The target is a DUF2089 domain-containing protein from Thermotogota.

Target sequence: MHDVLKKCPVCGGRLFATSLKCLNCKSTFQGRFSLNEFSTLSQDALNFLRVYLKNRGNLSKVAEIMNISYPTAHVWFSNVLKQLGYLQPSEQVGKTFYVDVADVLEDLENGDINFQEALNVLKTGKKRRDSS

Starting nanobody, numbered sequentially along its chain: QVQLQESGGGLVQAGGSLRLSCAASGSTYTFNRSGWYRQAPGKLRELVAAIDFFGLLEYADSVKGRFTISRDNAKNTVYLQMNSLKAEDTAVYYCNALRIYGTDVSNYWGQGTQVTVSS

Folding the sequences together gives this model.
């Protein structure tokens, strides 16, 4: 069983399905079935997201497990968000990532990152104000 | 089964250049991140350079402008071009590769190659 095509190989456009078959009872369903945005993730982005979710969204833990720096984990997460379309069209993701200052400060307070790591992330990331 | 083999180390005079290679065997896939770490005697292992699956590059401050990491996916090989070498670059250099498959995370390490820079 192959993974679903992530995009049209001719034009790069989004896909929808027209036929589904139950693997258990073999019933077939014809129609217009949408594929959600997670189906368009690159395999590498999807696997990163899986690890992220397995660790309950704890980027500092994910960075430790993967032996990458905390800022690098933020860059990888921002690239996942870009692929999902969760960043605004005016936002460009390469070396740029977005941070919530409150989350970074919480990680520092909990000892998940040290002061220099927190400072580096706040200096290099696009900051968001707390939602107050 | 994945094995990383470093090559290209040796003795070089200060100001010289070396090119390290890390070939991966037992794998047909591209790693999520590949990089070079180094460890001098009595020091902690430190990141030197890395390239990830987004094509982003990371360098230690001490090597920026002098070292260049690159990857040849067809050969499953990662290179470190080291120019303008200094005595403080003397260390054992280790290749590292990260594989993420599903929710499984694997880090592979080479056995290391000695780089010695004579003043």

All the structures and binding effects described here are computed, and none has been measured.

The first variant, L98Y/I100Y, changes the binder's CDR3 loop, where L98 rests against target M66 and W76, while I100 touches target N47 and M66 and hydrogen-bonds to N47 through its backbone. With these replacements, predicted binding suffers greatly compared with the starting design. No reliable bound arrangement emerges, so there are no new contacts to inspect. Two tyrosines may be too bulky and polar for this largely hydrophobic patch, though neither can be blamed individually.

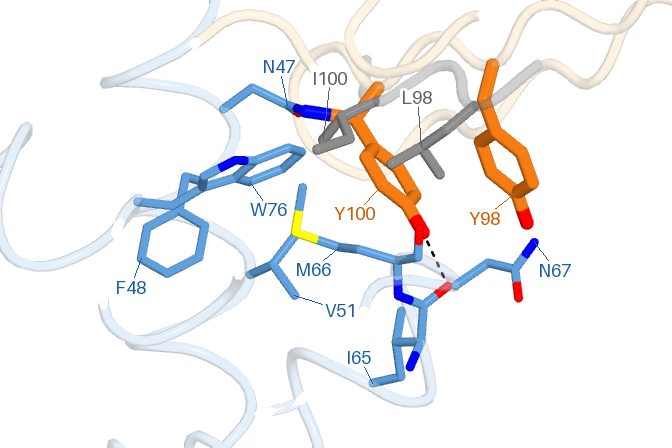
Binder replacements L98Y/I100Y, with old side chains in gray, new ones in orange and target residues, including N47, M66 and W76, in blue. Only one of the repeated predictions is pictured each time, with dashes for its possible hydrogen bonds; the text counts only contacts that most of the models share.

T103Y replaces a CDR3 threonine that lies against target R50 and K54. With it, the binder likely ranks below the starting design. The tyrosine keeps both neighbors, and binder N107 gains a hydrogen bond to the backbone of target M66, so the contacts do not explain the decline.

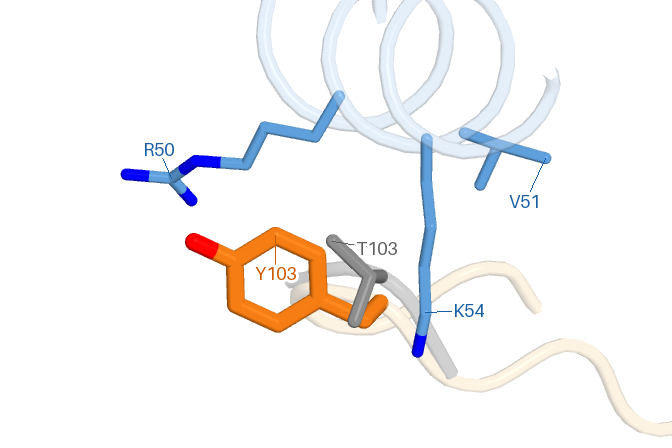
Binder T103Y beside target R50, V51 and K54.

F53M/L98R alters F53 in CDR2, which touches target D44 and W76, along with binder L98, the neighbor of target M66 and W76. The pair is expected to weaken binding severely relative to the starting design, and the binder cannot be placed with confidence. Burying an arginine's charge among nonpolar groups is usually costly, and methionine lacks the flat face of phenylalanine. Either change could be responsible.

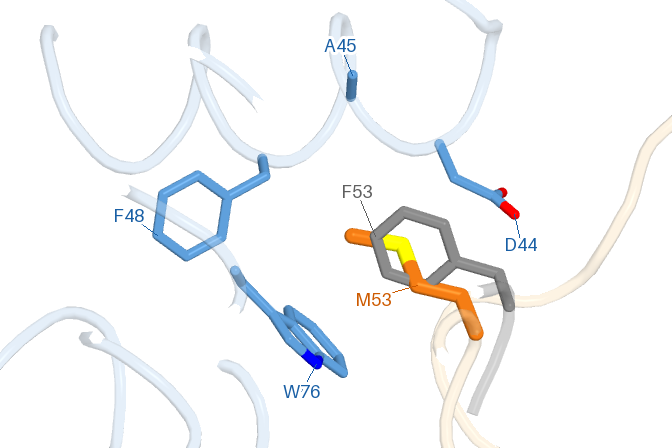
Binder F53M with target D44, A45, F48 and W76.

N32K/G102M changes N32 in CDR1, which hydrogen-bonds to target D44, and G102 in CDR3, whose backbone hydrogen-bonds to target N47. In this variant, the binder's modelled hold on the target is weaker than at the start. Binder K32 forms a salt bridge with target D44 and touches W76, while binder M102 keeps the backbone bond and reaches target R50. These contacts look helpful and leave the result unexplained. Perhaps immobilizing two long, flexible side chains costs more than they return.

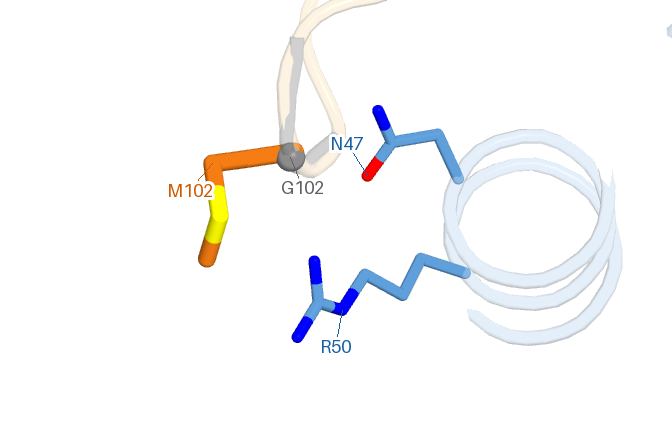
Binder G102M near target N47 and R50.

G102F changes only the glycine whose backbone bonds to target N47. The predicted effect on binding is favorable, and this becomes the best design so far. Binder F102 retains that bond and lies against target R50, and binder N107 gains a hydrogen bond to the backbone of target M66. Aromatic rings pair well with arginine's flat, charged end, so a likely benefit is a rigid contact surface where glycine offers no side chain.

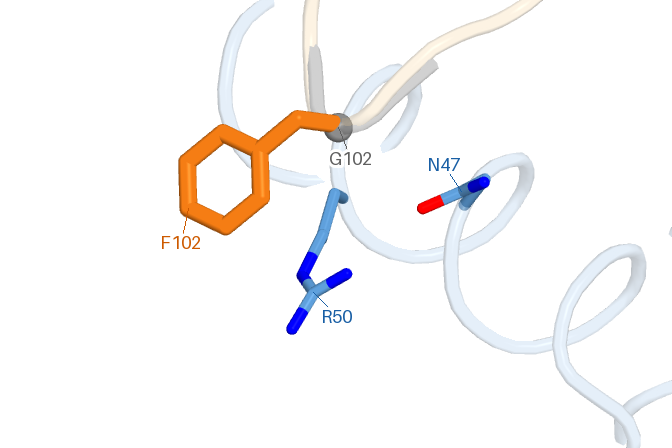
Binder G102F near target N47 and R50.

Building on G102F, N32S/Y101D shortens the binder's hydrogen-bond partner for target D44 and replaces a CDR3 tyrosine that only grazes target N47. Computed binding improves, and both replacements join the best design so far. Binder S32 keeps the bond to D44, and binder D101 remains as peripheral as the tyrosine. In CDR2, F53 now touches target A45, L56 meets target G94 as it does in the starting design, and the L57 backbone hydrogen-bonds to target K95. The smaller serine may let the loops settle more closely, but its effect cannot be separated from the aspartate's.

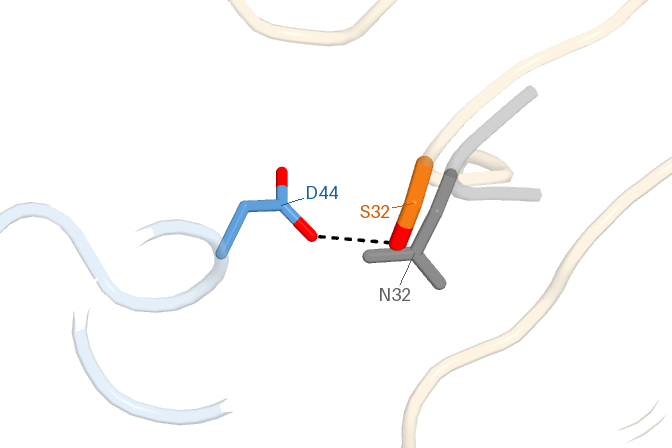
Binder N32S beside target D44.

V105F enlarges a CDR3 valine that nestles among target V51, I65 and M66. With this replacement, the binder likely falls below the best design so far. The phenylalanine touches the same residues, but contacts shift elsewhere. Binder L56 reaches target V75, binder I100 reaches target W76, and binder D104 forms a salt bridge with target K54, while CDR2 loses its contacts with target A45, G94 and K95. The ring plausibly fits this hydrophobic patch only by nudging the whole binder.

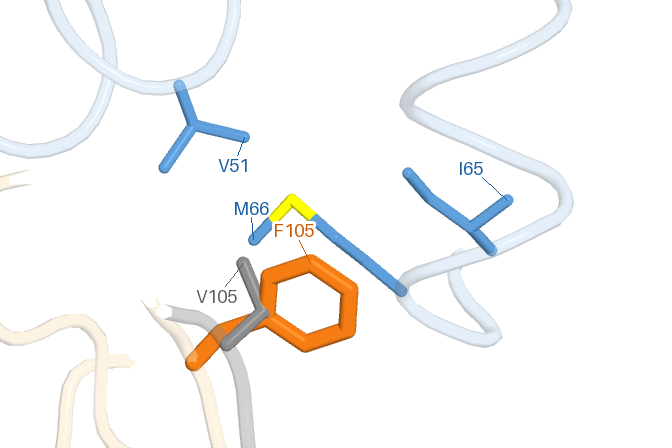
Binder V105F with target V51, I65 and M66.

F54W/L98I changes F54 in CDR2, which rests on target W76 and N79, and binder L98, which touches target M66 and W76. It is expected to weaken binding relative to the best design so far. Binder W54 adds a contact with target V80, but binder I98 no longer reaches target W76. The binder also loses its contacts with target G94 and K95 and the bond from its N107 to target M66. Isoleucine branches nearer the backbone than leucine, which may explain the lost reach, although the larger tryptophan could also be at fault.

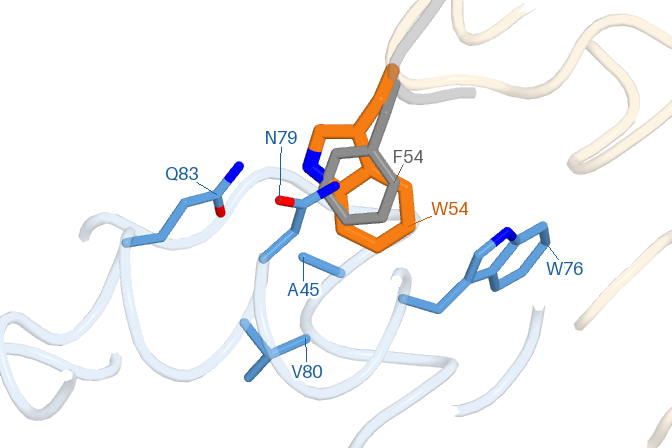
Binder F54W among target residues including W76, N79 and V80.

F54L/I100T shrinks two binder residues: F54, against target W76 and N79, and I100, against target N47 and M66. The binder's predicted hold on the target is about unchanged, and the best design so far stays as it is. Binder L54 touches only target N79, binder T100 keeps only its backbone bond to target N47, and the CDR2 contacts with target A45, G94 and K95 disappear. The contacts do not explain why these losses cost so little.

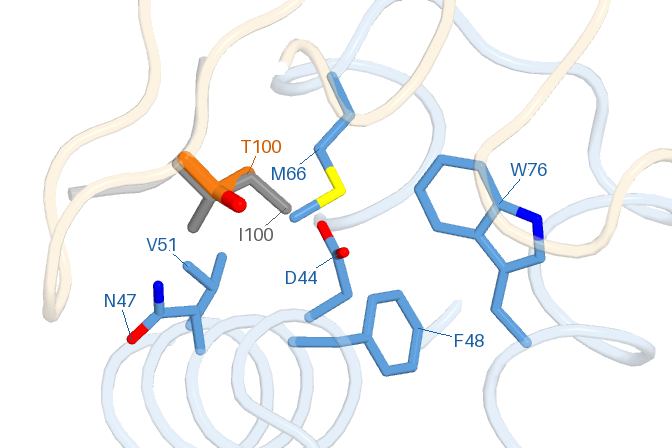
Binder I100T among target residues including N47, F48, M66 and W76.

S32T adds a methyl group to the binder serine that hydrogen-bonds to target D44. The prediction is essentially no effect on binding, so serine stays. Threonine preserves the bond and adds packing against target D44 and W76. The hydroxyl they share probably does the useful work, with room to spare for the methyl.

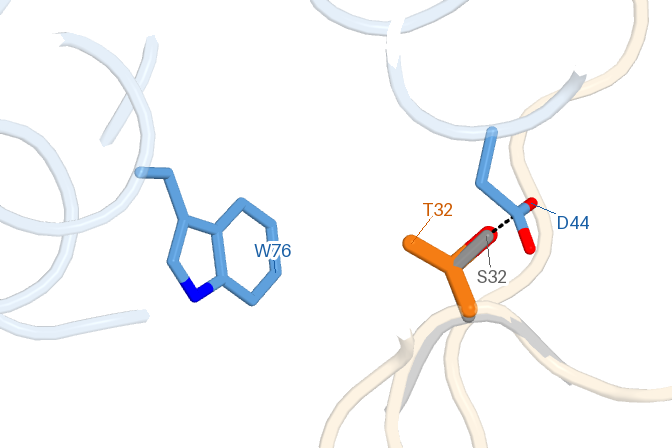
Binder S32T beside target D44 and W76.

T103V exchanges a hydroxyl for a methyl on the binder threonine next to target R50 and K54. Here, computed binding suffers greatly compared with the best design so far. Valine loses R50 and only brushes K54. Since the two side chains have nearly the same shape, the hydroxyl seems to matter beside these charged residues, although no hydrogen bond from it to the target is seen. The earlier tyrosine suggests that a hydroxyl on a much larger frame is no substitute.

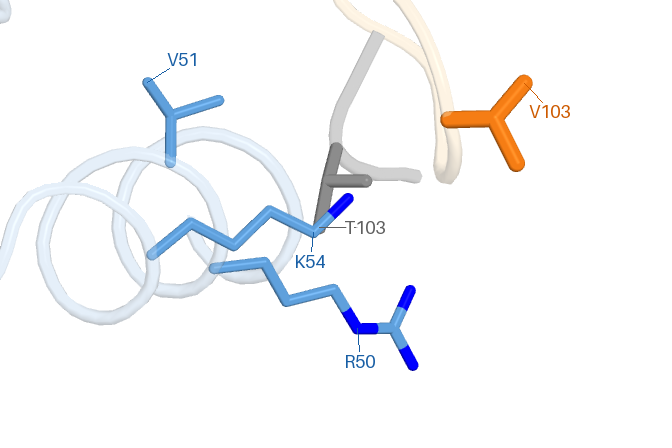
Binder T103V beside target R50, V51 and K54.

F102G/T103I removes the binder ring that lies on target R50 and replaces the threonine touching target R50 and K54. This binder likely ranks below the best design so far. Its G102 keeps the backbone bond to target N47, and its I103 touches both basic residues. Reversing the favorable G102F replacement could be enough to account for the drop, so isoleucine's own effect is uncertain.

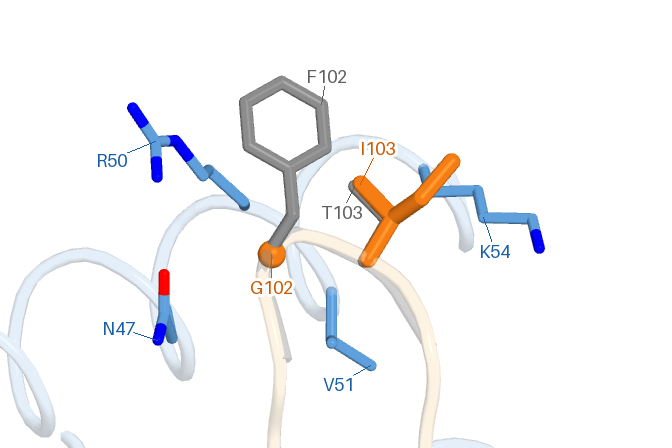
Binder F102G/T103I with target N47, R50, V51 and K54.

L56I moves the branch point of a CDR2 leucine that touches target G94. It is expected to leave binding about as is, and it is not carried forward. Isoleucine keeps that contact and adds one with target K95, which suggests that the exact aliphatic shape matters little here.

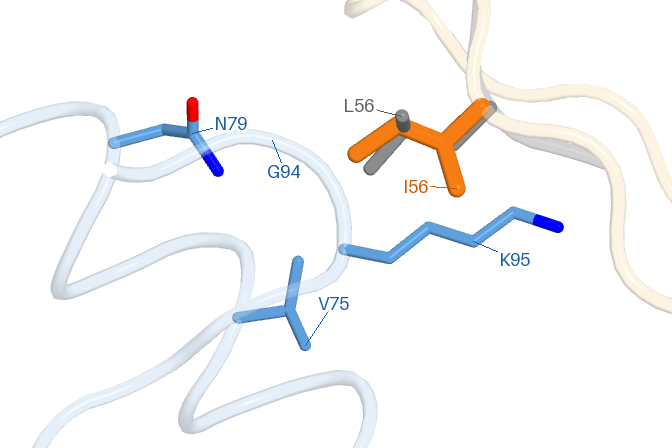
Binder L56I with target V75, N79, G94 and K95.

F53H/N107Y changes binder F53, which sits against target D44, A45 and W76, and binder N107, which hydrogen-bonds to the backbone of target M66. The modelled hold on the target is far weaker than that of the best design so far, and no dependable complex is obtained. Histidine is smaller and more polar than phenylalanine, and tyrosine is unlikely to reproduce asparagine's bonding geometry. Both variants that replace binder F53 fare very poorly, but each carries a second replacement, so its importance remains an inference.

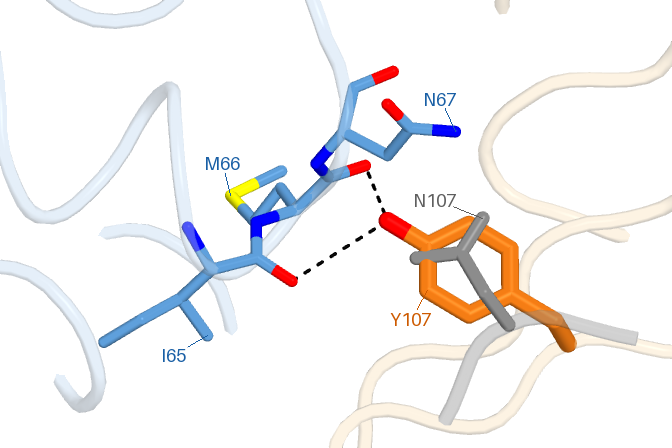
Binder N107Y near target I65, M66 and N67.

T103D puts a negative charge in place of the binder threonine that touches the positively charged target R50 and K54. Its predicted effect on binding is unfavorable relative to the best design so far. Aspartate forms no salt bridge and hardly reaches K54, and the backbone of binder F102 switches its hydrogen bond from target N47 to K54. The loop appears to rearrange. Together with the other replacements here, this suggests that the site prefers threonine's combination of compact shape and uncharged polarity.

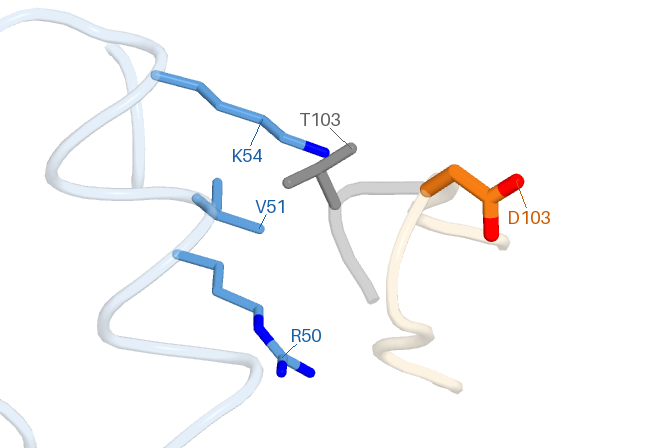
Binder T103D beside target R50, V51 and K54.

L56H/I100L changes binder L56, next to target G94, and binder I100, which touches target N47 and M66 and bonds to N47 through its backbone. Predicted binding improves on the best design so far, and both replacements are kept. Binder L100 retains those interactions and also reaches target F48 and W76, while binder H56 rests on target V75 instead of G94. Binder S32 and F54 gain contacts with target W76 and V75, respectively, and binder L57 loses its bond to target K95. Leucine plausibly fills the hydrophobic patch more completely, but no variant separates its contribution from the histidine's.

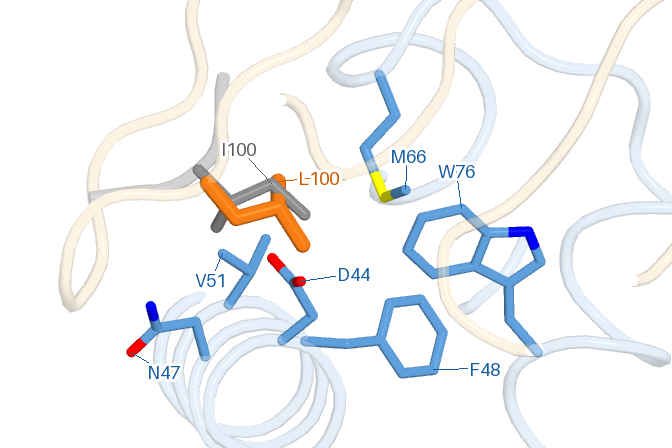
Binder I100L among target residues including N47, F48, M66 and W76.

The best design overall carries N32S/L56H/I100L/Y101D/G102F. It is predicted to bind far better than the starting nanobody, and its interface is modelled with confidence.

Final sequence: QVQLQESGGGLVQAGGSLRLSCAASGSTYTFSRSGWYRQAPGKLRELVAAIDFFGHLEYADSVKGRFTISRDNAKNTVYLQMNSLKAEDTAVYYCNALRLDFTDVSNYWGQGTQVTVSS

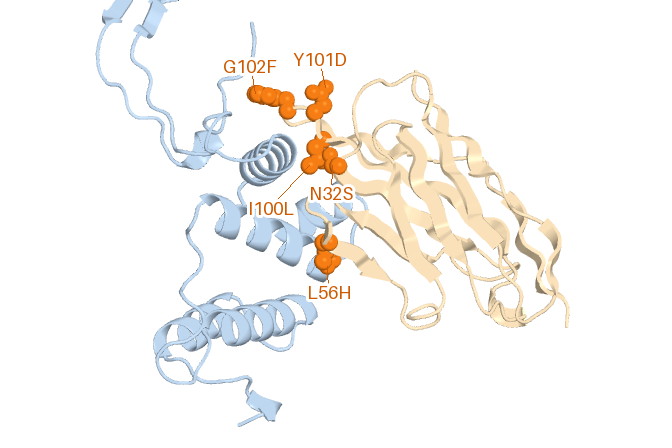
The whole final complex, with the target in pale blue, the binder in pale orange and the side chains that differ from the start as orange spheres.

The predictions favor a binder that covers the target's helical surface around W76 and M66 with well-fitted nonpolar side chains. In CDR3, that means leucines at 98 and 100, each touching both residues, and a small valine at 105 against target V51, I65 and M66. In CDR2, F53 and F54 lie against target W76, and H56 meets target V75. Binder positions 54 and 56 appear to allow some variation.

Around this core, the favored designs use compact polar groups: serine or threonine at binder position 32 for target D44, and threonine at 103 beside target R50 and K54. A phenylalanine at binder position 102 covers target R50, while the backbone at 100 and 102 bonds to target N47. Binder D52, E58 and N107 supply hydrogen bonds to target W76, T72 and the M66 backbone, and binder R33 touches target I68 and W76, though none of these is tested alone.

The predictions argue most directly against valine, tyrosine or aspartate at binder position 103 and phenylalanine at 105. With less certainty, because the evidence comes from paired replacements, they also discourage replacing binder F53 or L98. Placing an opposite charge near a charged target residue brings no predicted gain in the variants with binder K32 or D103, so close fit and preserved hydrogen bonds look like the better guides for this target.